User: The target is a bacterial STAS/SEC14 domain-containing protein.

Target: MPYKLSIEENGHGIVITLSGLVKGEEIFRLNEQFMSDESYPQWRYQIWDFSNIADIDVTFDQLRSYAIQDSIASRINPNQRIAIIPRKKSQGGLDSIFHVYEEVWGGYESKSFRDVDAARQWAQSGQKKHSQET

Starting nanobody, numbered sequentially: EVQLLESGGGLVQPGGSLRLSCAASGRDFKIFIMAWFRQAPGKERELVSEIAGSVLTNYADSVKGRFTISRDNSKNTLYLQMNSLKPEDTAVYYCNAFVKVGDDYEDYWGQGTLVTVSS

In silico complex, binder last:
């Protein structure tokens, strides 16, 4: 599957850049791989960049599976932000799919952004910036 | 616990219209996906239409263009507008909801409402 994984913020930030035809089974498998990573409990955010995909093919049964997977994932690590960068498109129903991701992802704080820089700024603002916390 | 209550079924002539409603009630729940299923006598239950969130929809081929699913999130109510009804649409129509209750997801079903399309 065509994707690029970039690790930042000393292993706490994950950027997933997707391309080509994205199938719902591939998203599910990628999430399983993440949840099995030894460092997963230490992750603070994930940025899912769909801005340059050709198309996305996700069924309603796969949306149900993601919701269940998210519930399990949030028990492993409840301290993540999920940022989504939707496919750039002048019109069409695929923008609605990315809107549904925001409505369905209930285990994490999640938000959509126009670009990776805005997403990263938001995702990092949820992390402690100073050492004065007790 | 979540309860689903369907209404709006009845007897209608071919070519007529009906609007089904399904009201969801309960405590501390969030509905992610709602759907209409139907079961004709002697047949297996089949998906009619489904909606995720408030915007993403899917329809069975047999009803596409004639039926419209919609949802009123402020009232947790699902609708099915059924136009150009045919005798083969005769069935018990069931509301289904995929719901987060606490930390878990579960399917809930209504009791059904009968739609009869006959001369």
């Amino acid at each position: 599957m065509p994707y690029k994984l970039s690790i930042e913020e000393n292993g706490h930030g994950i950027v997933i850049t997707l391309s080509g035809l994205v199938k719902g089974e591939e998203i599910f498998r990628l999430n399983e791989q993440f949840m099995s990573d030894e460092s997963y409990p230490q992750w603070r955010y994930q940025i899912w960049d769909f801005s340059n995909i050709a198309d996305i093919d996700v069924t309603f049964d796969q949306l149900r599976s993601y919701a269940i997977q998210d519930s399990i994932a949030s028990r492993i690590n409840p301290n993540q932000r999920i940022a989504i960068i939707p496919r750039k498109k002048s019109q069409g129903g695929l923008d609605s799919i990315f809107h549904v991701y925001e409505e369905v992802w209930g285990g994490y704080e999640s938000k959509s952004f126009r670009d990776v820089d805005a997403a990263r700024q938001w995702a990092q603002s949820g992390q402690k910036k100073h050492s004065q916390e007790t | 616990e979540v309860q689903l209550l369907e209404s709006g079924g009845g007897l209608v002539q071919p070519g007529g219209s009906l609007r089904l409603s399904c009201a969801a009630s309960g405590r501390d729940f969030k509905i992610f996906i709602m759907a209409w299923f139907r079961q004709a006598p002697g047949k297996e239950r089949e998906l009619v239409s489904e909606i995720a969130g408030s915007v993403l929809t899917n329809y069975a081929d047999s009803v596409k263009g004639r039926f419209t699913i919609s949802r009123d999130n402020s009232k947790n109510t699902l609708y099915l507008q059924m136009n150009s009804l045919k005798p083969e649409d005769t069935a018990v129509y069931y509301c289904n909801a995929f719901v987060k209750v606490g930390d878990d997801y579960e399917d809930y079903w209504g009791q059904g409402t009968l739609v009869t399309v006959s001369s």

Advisor: All structures and binding outcomes here are computed predictions, not experimental measurements.

User: The first round pairs I33→L in CDR1 with E50→W in CDR2. Both original residues touch the target's F60 and R64, with E50 forming a salt bridge to the arginine. What happens?

Advisor: The pair is predicted to weaken binding. Both new side chains reach target L63, but the salt bridge disappears, and binder A52, L56 and N58 leave F60. Lost charge pairing and added bulk may both contribute.

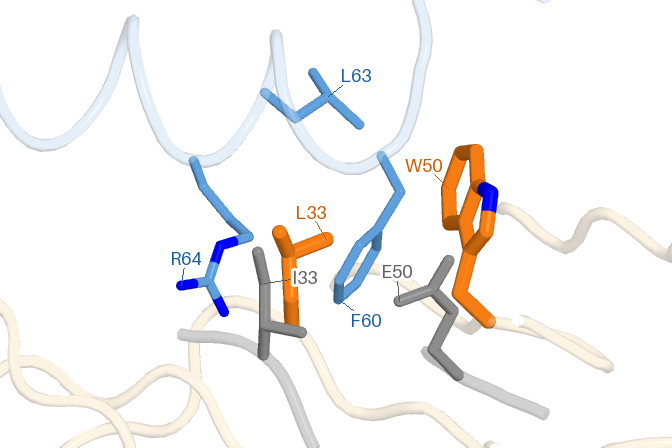
I33→L and E50→W near target F60, L63 and R64, with old side chains gray, new ones orange and target residues blue. The close-ups each come from a single predicted structure, whose polar contacts are dashed; the description keeps to bonds found in a majority of the models.

User: Binder F98, in CDR3, rests against target R64 and I68. What does F98→P do?

Advisor: It ranks far lower. Proline makes no lasting contact, and binder L56 loses target I97 and V100. The ring probably provides nonpolar coverage of this helix that proline cannot.

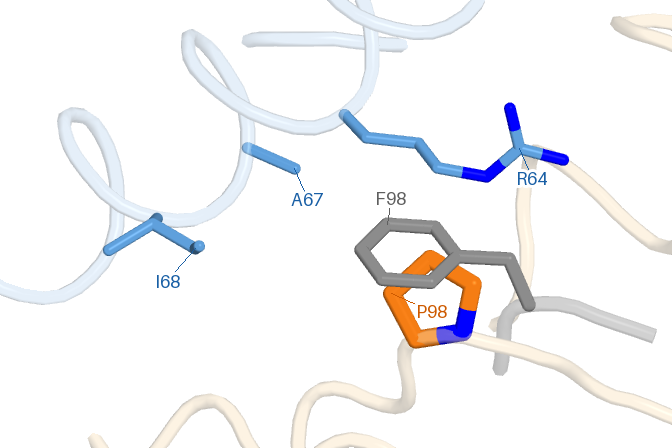
F98→P beside target R64, A67 and I68.

User: And F32→V in CDR1, where the ring touches target A67 and V104?

Advisor: The predicted effect is neutral, so the starting design remains the current lead. Valine keeps V104, while binder Y105 gains a hydrogen bond to the backbone of A67. A smaller hydrophobic residue seems tolerable here.

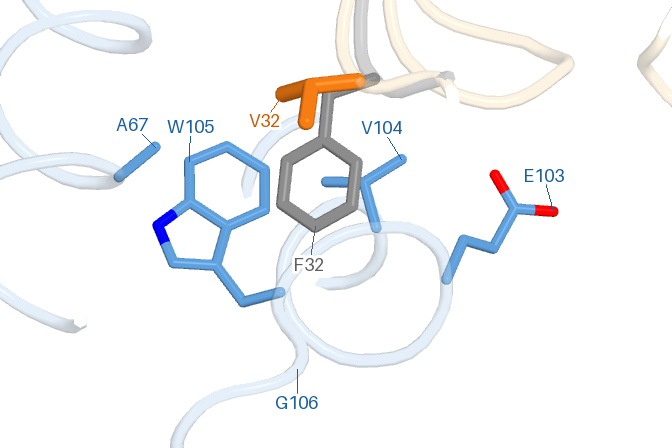
F32→V with target A67, E103 and V104.

User: CDR2's A52 lies against target F60 and V100. How does A52→G fare?

Advisor: It is computed to be strongly unfavorable. No reliable bound arrangement emerges, so any explanation is tentative: the methyl group may fill a small gap, or glycine may loosen the loop.

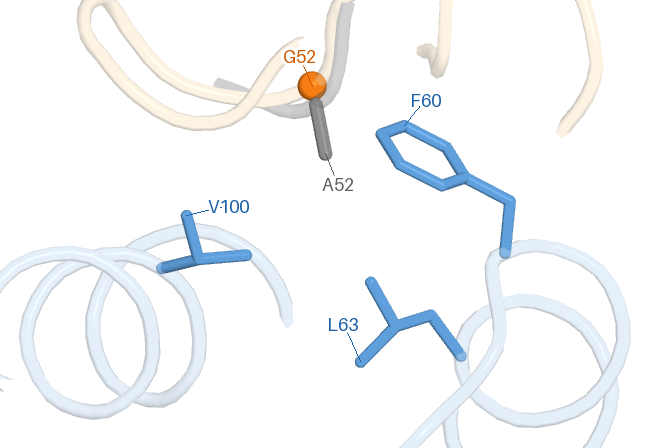
A52→G laid onto the earlier design's pose, near target F60, L63 and V100.

User: What about I51→Y with G53→N? These CDR2 residues only graze target F60 and E103, respectively.

Advisor: Together they are expected to reduce affinity. Y51 still only brushes F60, N53 skims target V100, and binder D103 and Y105 lose target S71. The added bulk may shift the binder without providing useful contact.

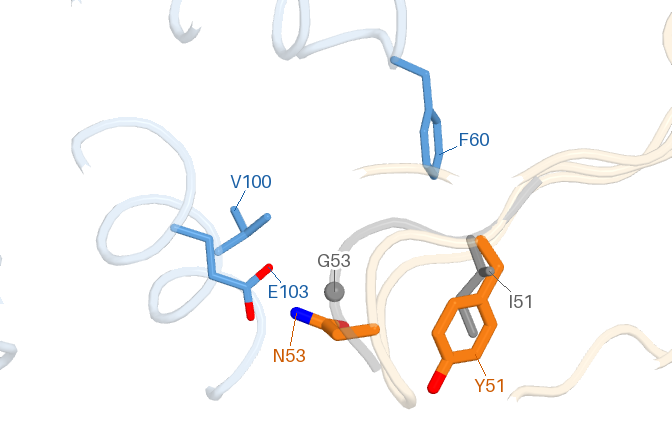
I51→Y and G53→N near target F60, V100 and E103.

User: V55 in CDR2 sits against target S96. What comes of V55→T?

Advisor: This mutation is predicted to strengthen binding, and the variant becomes the current lead. Threonine itself hardly meets S96, but binder L56 now does, while binder F32 reaches target V100 and binder S54 hydrogen-bonds to target E103. A similarly sized but more polar residue may suit this spot and let its neighbors settle.

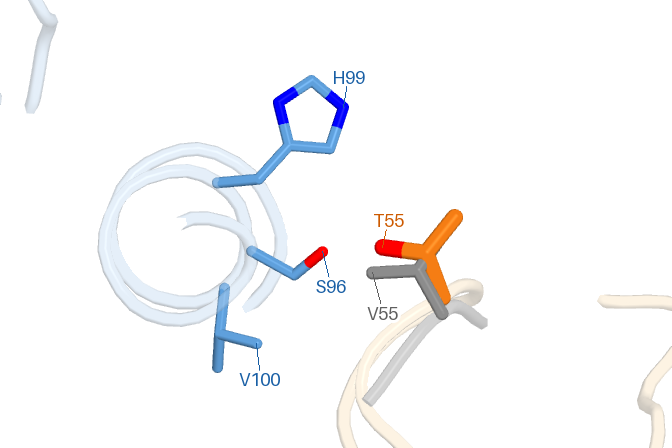
V55→T beside target S96, H99 and V100.

User: With T55 in place, what if F98→E replaces the ring lying on target R64 and I68?

Advisor: The predicted effect is negative. Glutamate forms a salt bridge with R64, but neither it nor binder Y105 holds I68. The charge pair apparently cannot repay the lost hydrophobic contact.

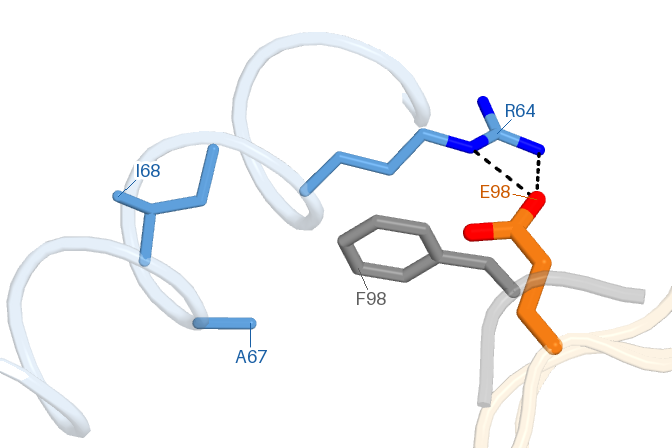
F98→E with target R64, A67 and I68.

User: CDR3's Y105 contacts target A67, I68 and S71. How does Y105→W compare?

Advisor: It ranks about level and is not kept. Tryptophan retains A67 and I68 and hydrogen-bonds to S71 and the A67 backbone. Those extra bonds bring no clear predicted gain, suggesting that either ring serves.

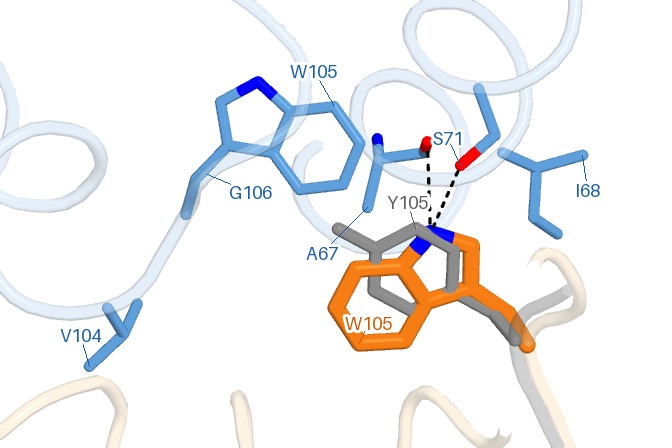
Y105→W near target A67, I68 and S71.

User: And Y105→Q, replacing that same tyrosine on target A67, I68 and S71?

Advisor: That is expected to reduce affinity sharply. The binder cannot be placed with confidence, leaving no contacts to interpret. A flexible, polar side chain is plausibly a poor substitute for a broad ring.

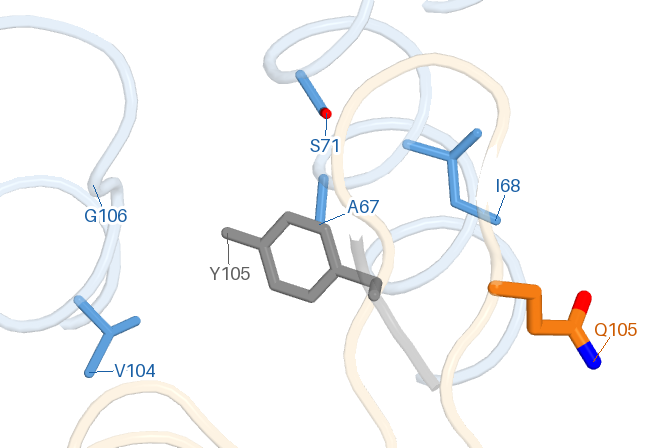
Y105→Q overlaid on the earlier design's pose, beside target A67, I68 and S71.

User: This round combines E50→G with N96→H in CDR3. E50 touches target F60 and pairs with target R64, which N96 scarcely reaches. What is the result?

Advisor: The combination ranks far lower. Glycine only skirts F60 and histidine finds no stable partner, although binder D107 picks up a salt bridge to R64. Losing the glutamate is a plausible cause, but neither mutation is tested alone.

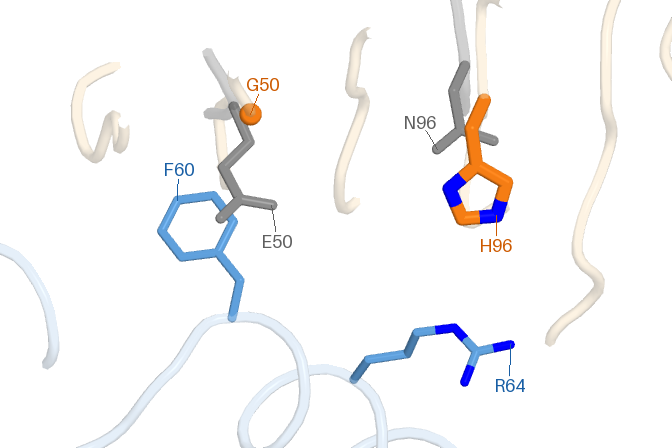
E50→G and N96→H near target F60 and R64.

User: What about D103→G with Y105→W, both in CDR3? The D103 backbone hydrogen-bonds to target S71 and R75, and Y105 lies on target A67, I68 and S71.

Advisor: The pair is expected to enhance affinity and joins T55 in the current lead. G103 keeps the backbone bond to R75, while binder W105 covers A67 and I68 and bonds to the A67 backbone. Since tryptophan alone is neutral, glycine appears to make the difference, at least in its company. Perhaps a more flexible turn helps seat the larger ring.

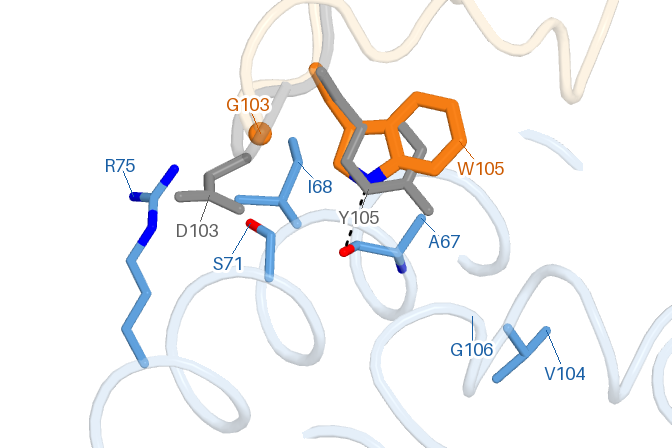
D103→G and Y105→W with target A67, I68, S71 and R75.

User: In that design, binder F98 still meets target R64 and I68. What does F98→N give?

Advisor: It is predicted to weaken binding greatly. Asparagine only brushes target A67, and binder W105 loses both I68 and its bond to the A67 backbone. As with proline and glutamate, the likely problem is losing a large nonpolar surface.

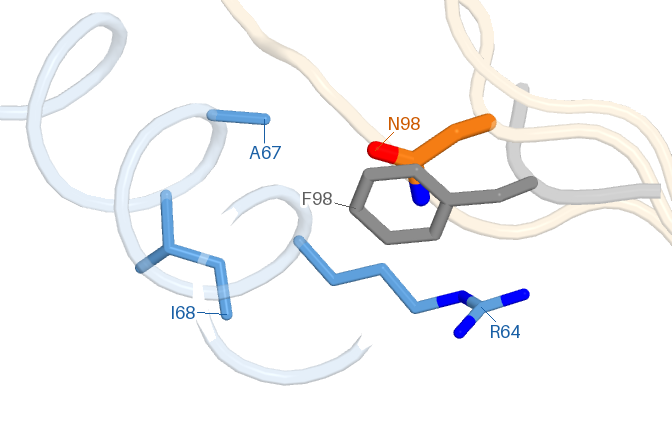
F98→N beside target R64, A67 and I68.

User: Binder W105 covers target A67 and I68 and bonds to the A67 backbone. How about W105→L?

Advisor: The change is computed to be highly unfavorable. Leucine still touches both residues, but its side chain cannot form the hydrogen bond and offers no flat face. Hydrophobicity alone seems insufficient here.

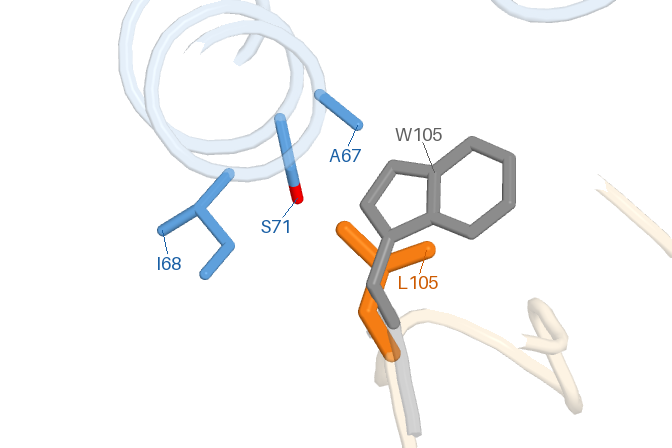
W105→L near target A67, I68 and S71.

User: Suppose G103→D accompanies W105→F. The glycine backbone bonds to target R75, and the tryptophan holds target A67 and I68. Where does that rank?

Advisor: It ranks lower than the current lead. The D103 backbone bonds to target S71 and R75, and phenylalanine contacts A67, I68 and S71 without a hydrogen bond to A67. Restoring aspartate could explain the drop by itself, so the smaller ring cannot be singled out.

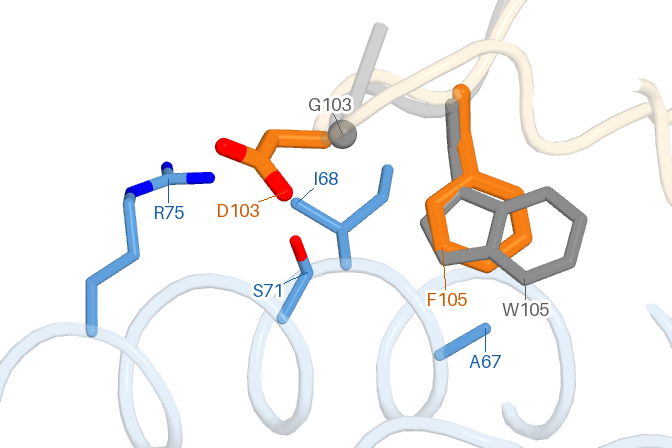
G103→D and W105→F with target A67, I68, S71 and R75.

User: What of G53→P in CDR2 with D104→S in CDR3? G53 lightly touches target V100 and E103, while D104 forms a salt bridge with target R75.

Advisor: The predicted effect is strongly negative. Proline settles against E103, but serine hardly reaches R75, and binder F98 slips off target I68. The missing salt bridge, a stiffened CDR2, or both could be responsible.

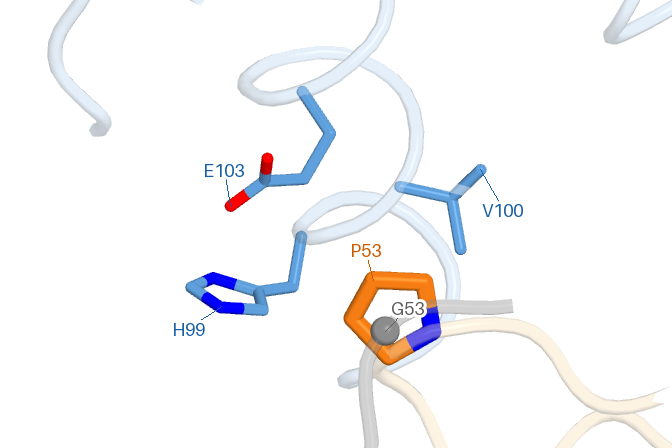
G53→P beside target H99, V100 and E103.

User: Which design comes out best overall?

Advisor: The one carrying V55→T, D103→G and Y105→W ranks far higher than the start, and its interface is predicted with confidence.

Its sequence: EVQLLESGGGLVQPGGSLRLSCAASGRDFKIFIMAWFRQAPGKERELVSEIAGSTLTNYADSVKGRFTISRDNSKNTLYLQMNSLKPEDTAVYYCNAFVKVGGDWEDYWGQGTLVTVSS

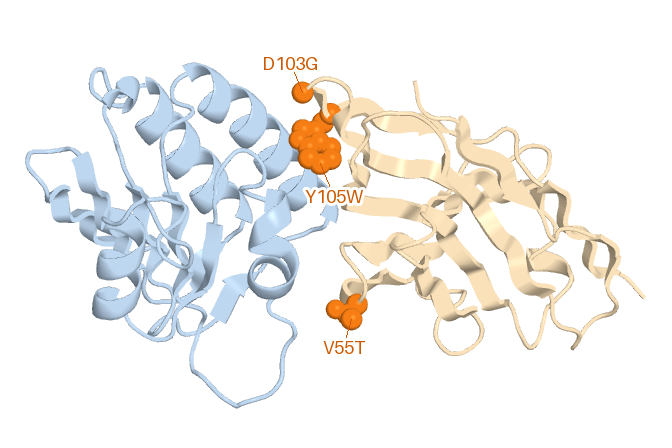
The whole final complex, with the target pale blue, the binder pale orange and the side chains changed by V55→T, D103→G and Y105→W as orange spheres.

User: What does this target want from a binder?

Advisor: The predictions favor aromatic rings against the target helix bearing R64, A67 and I68. That means phenylalanine at binder position 98 and tryptophan or tyrosine at 105, with the best result coming from tryptophan alongside G103. They also favor keeping the binder's acidic E50 and D104 opposite target R64 and R75, though that evidence comes from paired mutations.

Binder I33, A52, L56 and N58 gather around target F60, and even the small methyl group of A52 appears important. Binder F32 and L56 cover target V100, although valine is tolerated at 32 in the starting design. At binder position 55, near target S96, threonine is preferred to valine.

In the binder, the predictions argue against proline or polar residues at 98, leucine or glutamine at 105, and glycine at 52. Less certainly, they also disfavor replacing G53 or giving up either acidic residue's salt bridge.